# Editing a minibinder against a sporulation protein

The target is a sporulation protein from Eubacteriales.

Target sequence: MEKISDMIPLPGDILAGAPILTVVGHRELFLENYKNIIEYTGDTIRIQTKTGRIHIEGKALNINYYTEDIMKITGTVYQISYGNPKP

Starting binder: SNVELSKSIVKKAFGILDKAKELVEESNLSEEEKEEVREKVIAILNAFLRMAVKSRDIGEAFYNEAKKILEDVKDEELVEKILEKAKDMIKLLQ

The two are predicted to dock like this:
Amino acid sequence: MEKISDMIPLPGDILAGAPILTVVGHRELFLENYKNIIEYTGDTIRIQTKTGRIHIEGKALNINYYTEDIMKITGTVYQISYGNPKP
Amino acid sequence: SNVELSKSIVKKAFGILDKAKELVEESNLSEEEKEEVREKVIAILNAFLRMAVKSRDIGEAFYNEAKKILEDVKDEELVEKILEKAKDMIKLLQ
Repeated sequence: MEKISDMIPLPGDILAGAPILTVVGHRELFLENYKNIIEYTGDTIRIQTKTGRIHIEGKALNINYYTEDIMKITGTVYQISYGNPKP
Repeated sequence: SNVELSKSIVKKAFGILDKAKELVEESNLSEEEKEEVREKVIAILNAFLRMAVKSRDIGEAFYNEAKKILEDVKDEELVEKILEKAKDMIKLLQ
């Protein structure tokens, strides 16, 4: 018999290991549950996560420390996309 | 261009940044001067991440960049201690 969670998705199963991206305006991002930094320039940040890659485009992008487990990204953000490694 | 910066390495680099920030707070600098050095310590972390994502062999280039970032900081003992933390970051790639 399947668990009740198989009938109704629970946040815990979906969010286990999934990235959590908090966007504050167009200037601050907070990202947790990432795996790797793939690319980091002033215009582009690409992050590998369990569920795919997060692609951030903007200007003057910096990775700032928020906590040991949460990356803070600042700058001017133009686009956030959930992409694959090939366009 | 082929170096993965895993969360484990990034997390350790953030921990080293925390230690560098503590050194700034323990210094005899004014609060205005401390604020300036805090921003420089963050810039050092950013330089580490930008370089390390491209190559594991960044030691000398990164260390020299950290020295340049700190060149106008007048507390030489503090600068020396922060540069030791930059060396600790380099070790994460070895």

Every structure and effect on binding described here comes from computation, not from an experiment.

## V10R/R50A

Q: Binder V10, in helix 1, rests against target Y34 and I37. Binder R50, in helix 2, lies on target Y40 and hydrogen-bonds to N62 and the L61 backbone. What does V10R/R50A do?

A: The modelled interaction gets far weaker, and no reliable pose emerges. Burying a charge at position 10 and losing R50's contacts could both contribute.

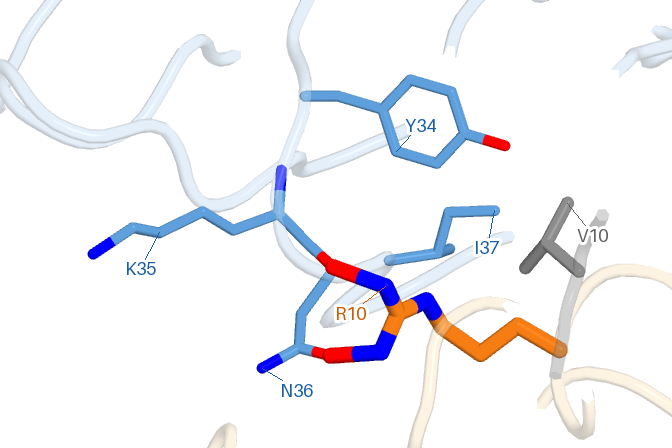
V10R near target Y34, K35, N36 and I37, with the old side chain gray, the new one orange and target residues blue. Throughout, dashed lines are the polar contacts of just the one model drawn; only those that persist from model to model count as bonds in the text.

## V10A/V53F

Q: Binder V10 touches target Y34 and I37, while binder V53, in helix 2, meets target strand residues I37 and I38. How does V10A/V53F fare?

A: It is computed to be very unfavorable, leaving the binder's placement uncertain. Phenylalanine may crowd the strand, though neither edit is tested alone.

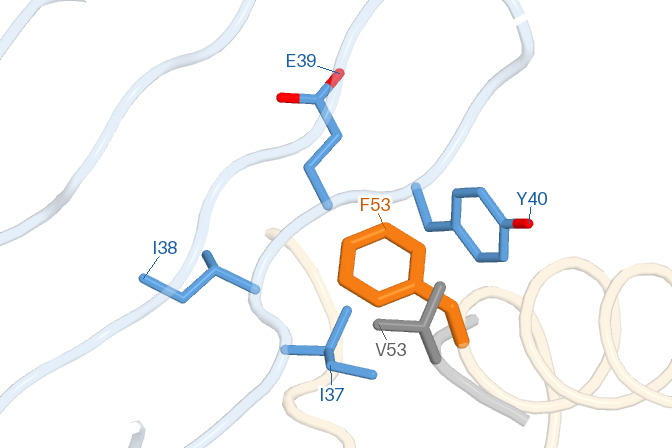
V53F beside target I37, I38, E39 and Y40.

## D18L/V53K

Q: Binder D18, in helix 1, grazes target Y65, and binder V53 covers target I37 and I38. What follows from D18L/V53K?

A: A much weaker modelled interaction results, without a dependable pose. A charged lysine probably suits those isoleucines poorly, but D18L may share the cost.

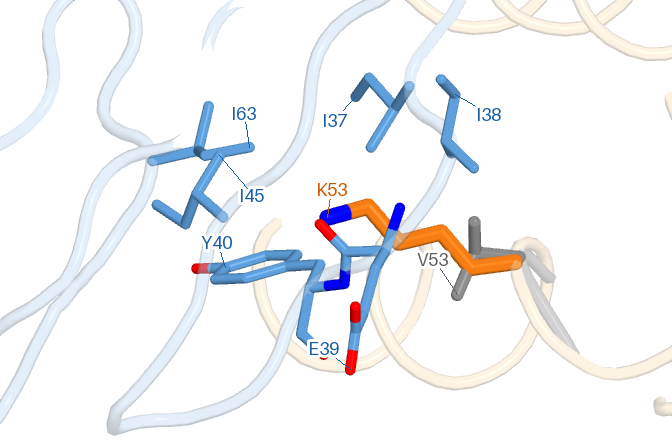
V53K, overlaid on the earlier design's pose, with target I37, I38, E39, Y40, I45 and I63.

## V53T

Q: V53T swaps a methyl for a hydroxyl where the binder meets target I37 and I38. Does it matter?

A: The modelled interaction stays about the same, and the start remains the running best. Binder T53 keeps the contact with target I37 but not I38, suggesting that a small branched shape is enough here.

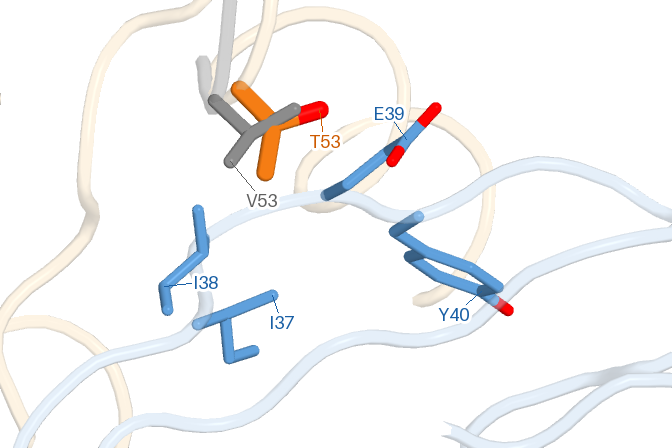
V53T beside target I37, I38, E39 and Y40.

## S6P

Q: Binder S6, in the loop before helix 1, only brushes target K35 and N36. What is the effect of S6P?

A: The modelled interaction gets stronger, and S6P is carried forward. Proline makes the same light contacts, so these do not explain the gain. Its ring restricts the backbone and may hold the loop ready to pair with the target strand.

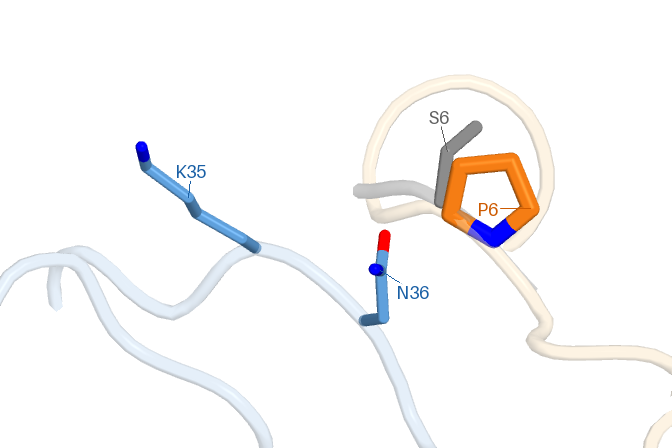
S6P next to target K35 and N36.

## L5S/N46I

Q: Binder loop residue L5 pairs backbone to backbone with target I37. Binder N46, in helix 2, hydrogen-bonds to target Y40 and the I63 backbone. How does L5S/N46I compare with the running best?

A: This design is computed to be far less favorable and has no trustworthy pose. Isoleucine cannot make asparagine's side-chain hydrogen bonds, and serine may loosen the loop.

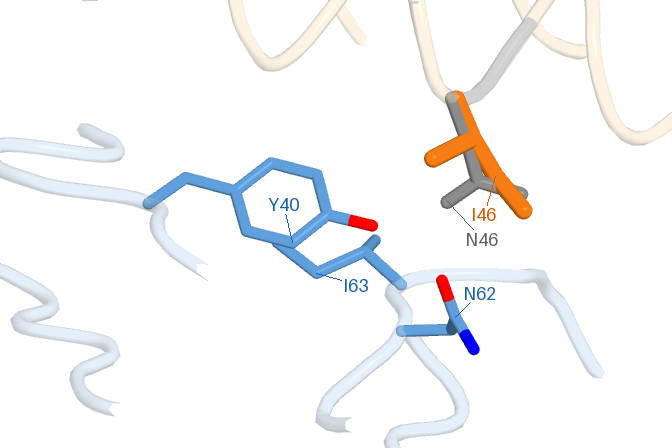
N46I, overlaid on the earlier design's pose, with target Y40, N62 and I63.

## L49Y/V53F

Q: In binder helix 2, L49 sits against target Y40 and I63, a turn from where V53 meets target I37 and I38. What happens with L49Y/V53F?

A: The modelled interaction weakens sharply, and the binder cannot be placed with confidence. The aromatic rings may be too bulky for the helix to settle against the target's strands.

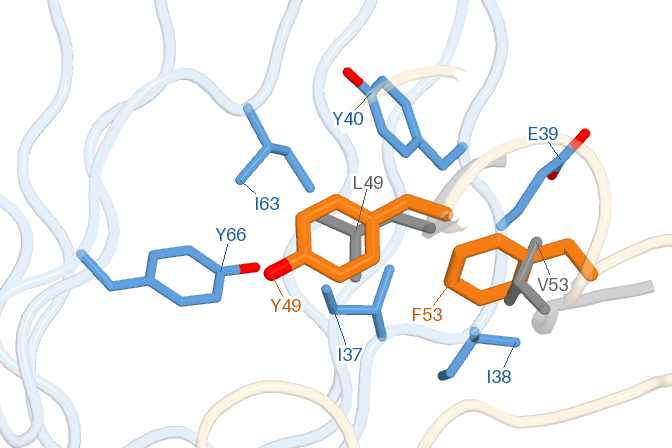
L49Y/V53F with target I37, I38, E39, Y40, I63 and Y66.

## K7M

Q: Binder K7, in helix 1, lies along target Y34 and K35, pairs with the K35 backbone and forms a salt bridge to D69. What does K7M change?

A: The edit is computed to be unfavorable. Methionine keeps the backbone bond and the packing against target Y34, but loses the K35 packing and the salt bridge. Binder F14 also leaves target E68. The positive charge therefore seems useful beside this acidic loop.

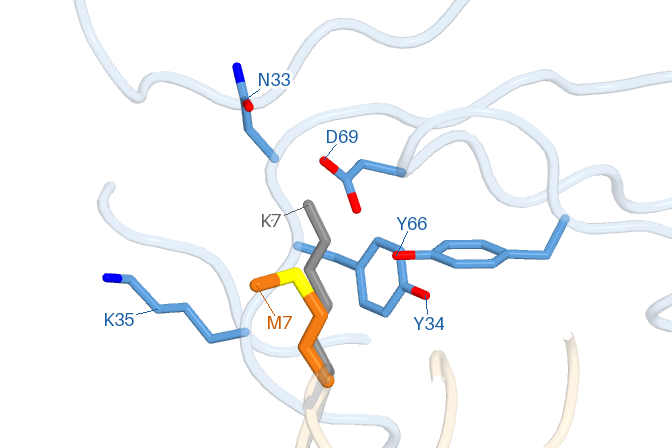
K7M among target N33, Y34, K35, Y66 and D69.

## D18E

Q: In the running best, binder D18 touches and hydrogen-bonds to target Y65, close to the like charge of target E68. How does the longer side chain of D18E fare?

A: The modelled interaction is essentially unchanged, and the edit is not kept. Glutamate preserves the contacts with target Y65 and avoids E68. Binder N46 gains a hydrogen bond to target N62, while binder K7 loses its packing against target K35, so the changes may cancel.

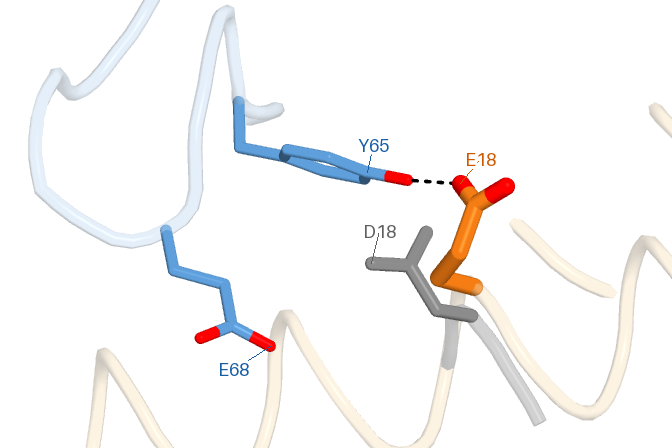
D18E near target Y65 and E68.

## L45I/L49F

Q: Binder L45, in helix 2, skims target I63 and Y65, and binder L49 rests on target Y40 and I63. What comes of L45I/L49F?

A: The modelled interaction gets weaker. Binder F49 keeps leucine's partners, but binder I45 has no lasting contact. Packing appears between binder N46 and target Y40 and disappears between binder K7 and target K35. Leucine's shape may fit better at one or both positions.

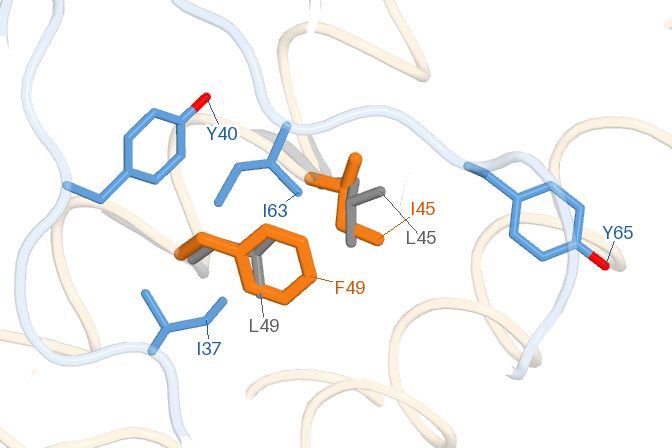
L45I/L49F with target I37, Y40, I63 and Y65.

## L5Y/R50K

Q: Binder L5 pairs with the backbone of target I37, and binder R50 engages target Y40, L61 and N62. What does L5Y/R50K do?

A: It is computed to be strongly unfavorable, with no reliable pose. Lysine keeps the charge but lacks arginine's flat, hydrogen-bonding head. That may matter, as may tyrosine's bulk in the loop.

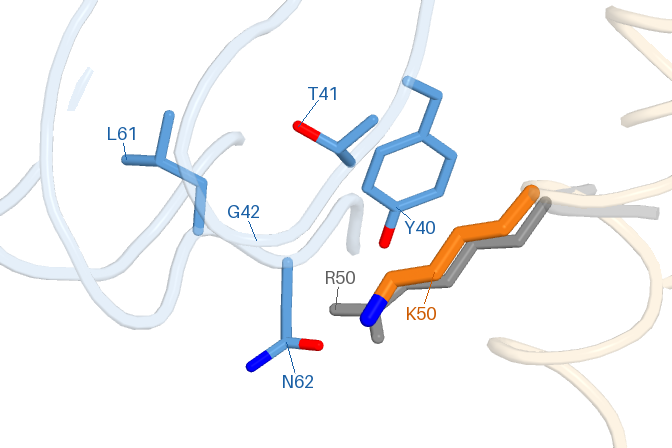
R50K near target Y40, T41, G42, L61 and N62.

## R50F

Q: Binder R50 both lies on target Y40 and hydrogen-bonds to L61 and N62. What if R50F puts an aromatic ring there?

A: The modelled interaction becomes far weaker. The ring touches target Y40 and T41, but arginine's hydrogen bonds vanish, as does the bond from binder N46 to the target I63 backbone. Packing apparently cannot replace this polar network.

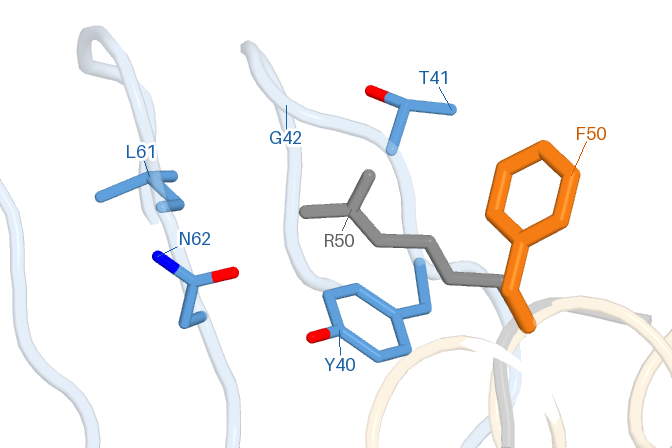
R50F near target Y40, T41, G42, L61 and N62.

## K7V/F14W

Q: Binder K7 engages target Y34, K35 and D69. Farther along helix 1, F14 nestles against target N64, Y65 and E68. How does K7V/F14W turn out?

A: The pair is computed to be unfavorable. The binder shifts, and neither new residue holds a steady contact. Binder V10 comes off target Y34, and binder L17 and D18 stop packing against target Y65. The lost charge, the larger ring or both may displace helix 1.

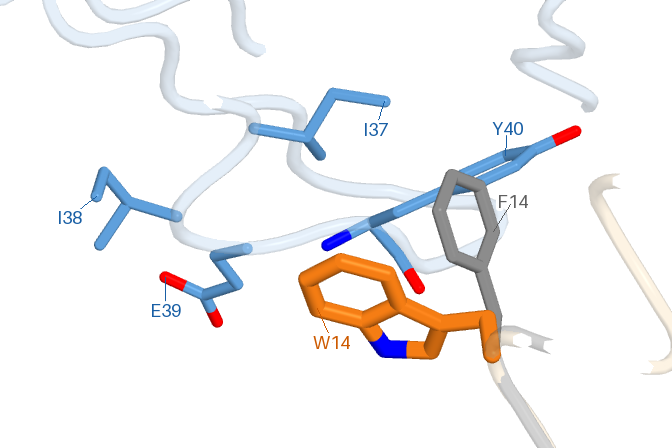
F14W, with the old binder overlaid on the new pose, near target I37, I38, E39 and Y40.

## F14V/L45A

Q: Binder F14 meets target N64, Y65 and E68, while binder L45 lightly touches target I63 and Y65. What does shrinking both with F14V/L45A do?

A: It weakens the modelled interaction. Binder V14, N46 and L49 now contact target Y66, which A45 just reaches. Binder V10 and L17 leave target Y34 and Y65, respectively, and binder K11 loses its salt bridge to target D69. The larger side chains probably help keep the interface aligned.

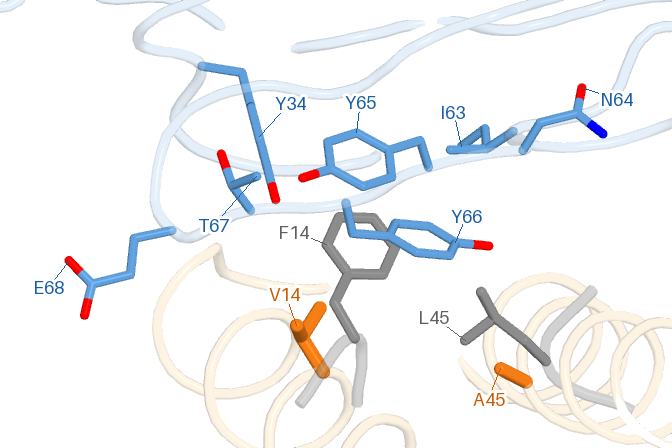
F14V/L45A with target Y34, I63, N64, Y65, Y66, T67 and E68.

## R50L

Q: R50L places an aliphatic side chain where the binder's arginine meets target Y40, L61 and N62. What is the result?

A: The edit is computed to be very unfavorable. Like phenylalanine, leucine touches target Y40 and T41 without hydrogen-bonding. Binder N46 trades its bond to the target I63 backbone for one to N62, and binder K7 loses packing against target K35. Again, arginine's polar head appears important.

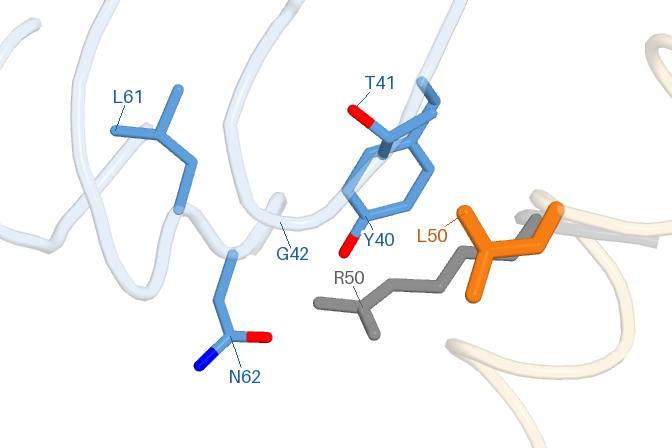
R50L near target Y40, T41, G42, L61 and N62.

## L5N/F14L

Q: Binder L5 pairs with target I37, and binder F14 lies against target N64, Y65 and E68. How does L5N/F14L compare?

A: The modelled interaction is much weaker, and the pose is uncertain. Leucine may underfill the ring's space, or asparagine may disturb the loop's backbone pairing.

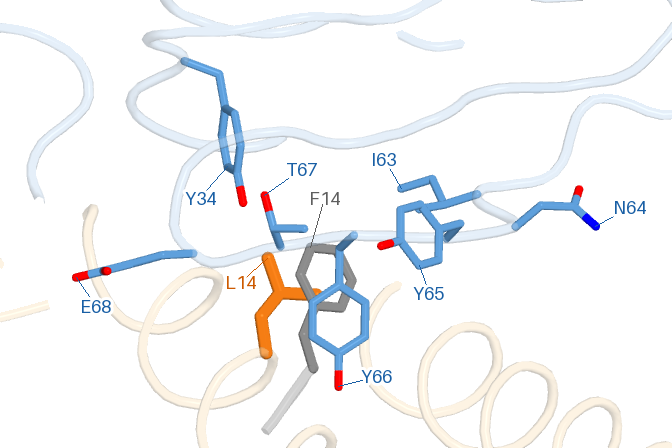
F14L with target Y34, I63, N64, Y65, Y66, T67 and E68.

## E4A

Q: Binder loop residue E4 touches and hydrogen-bonds to target N36. What happens with E4A?

A: The edit is computed to be favorable and joins S6P in the running best. Alanine still touches target N36, without the hydrogen bond. New bonds link binder N2 to the target I38 backbone and binder N46 to target N62, though binder K7 loses packing against target K35. A smaller side chain may let the loop lie closer along the strand.

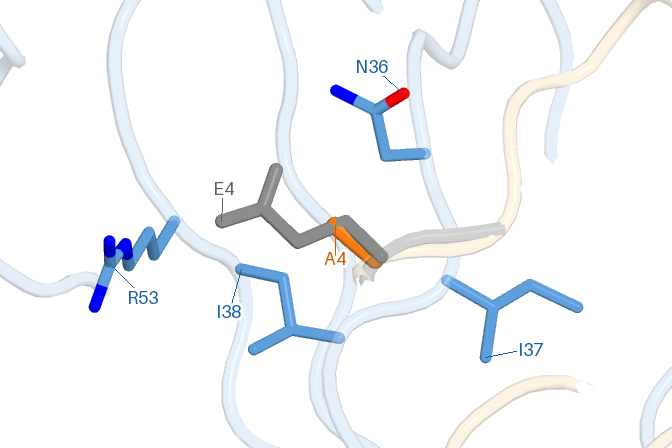
E4A near target N36, I37, I38 and R53.

## V10S/L17A

Q: In helix 1 of the running best, V10 rests on target I37 and L17 on target Y65. What does V10S/L17A do?

A: The modelled interaction gets stronger, and both edits are kept. Binder S10 hydrogen-bonds to target Y34, while binder A17 only grazes target Y65. Binder L5 gains packing against target I37, and binder D18 adds a backbone hydrogen bond to target Y65. Binder F14 exchanges target N64 for M71. The bond from binder N46 to target I63 is lost, as is binder V53's contact with target I38. Smaller residues may let the helix settle closer, but neither edit can be credited alone.

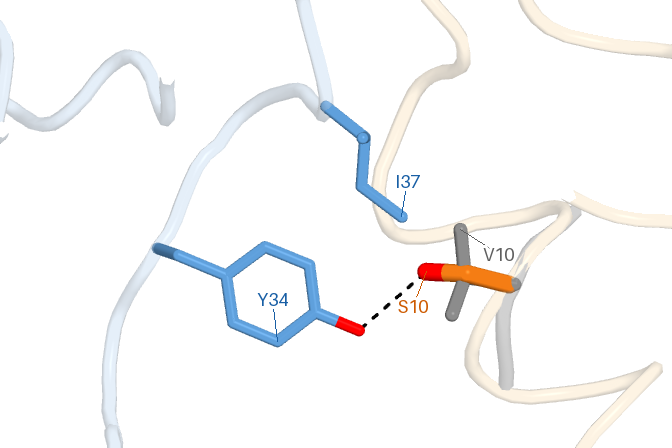
V10S beside target Y34 and I37.

## E4A/S6P/V10S/L17A

The best design overall carries these edits. Its modelled interaction is far stronger than the start's, and its interface is predicted with confidence.

Final binder: SNVALPKSISKKAFGIADKAKELVEESNLSEEEKEEVREKVIAILNAFLRMAVKSRDIGEAFYNEAKKILEDVKDEELVEKILEKAKDMIKLLQ

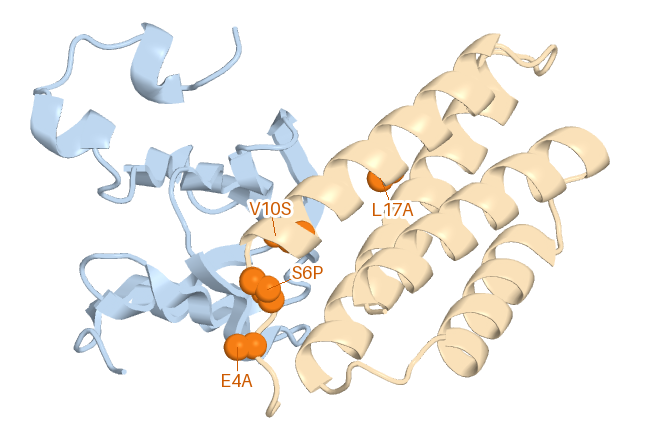
The final complex, with the target pale blue, the binder pale orange and side chains that differ from the start as orange spheres.

## What this target wants from a binder

The predictions favor backbone pairing of binder L5 and K7 with target I37 and K35, supported by alanine at position 4 and proline at 6.

On binder helix 1, they favor positive K7 and K11 facing the target's acidic E68 and D69, and phenylalanine at 14 against target I63, Y65, E68 and M71. Serine at 10 and alanine at 17 are favorable together, and either acidic residue at 18 can hydrogen-bond to target Y65.

On binder helix 2, the clearest preference is arginine at 50, which lies on target Y40 and bonds to the L61 backbone. Beside it, the favored designs keep a hydrogen-bonding asparagine at 46, leucines at 45 and 49, and a small branched residue at 53.

The predictions argue against hydrophobic replacements for binder R50 and against removing K7's charge. Bulk at 49 or 53, charge at 10 or 53, resizing F14 and replacing L5 or N46 also look costly, although that evidence comes only from combined edits.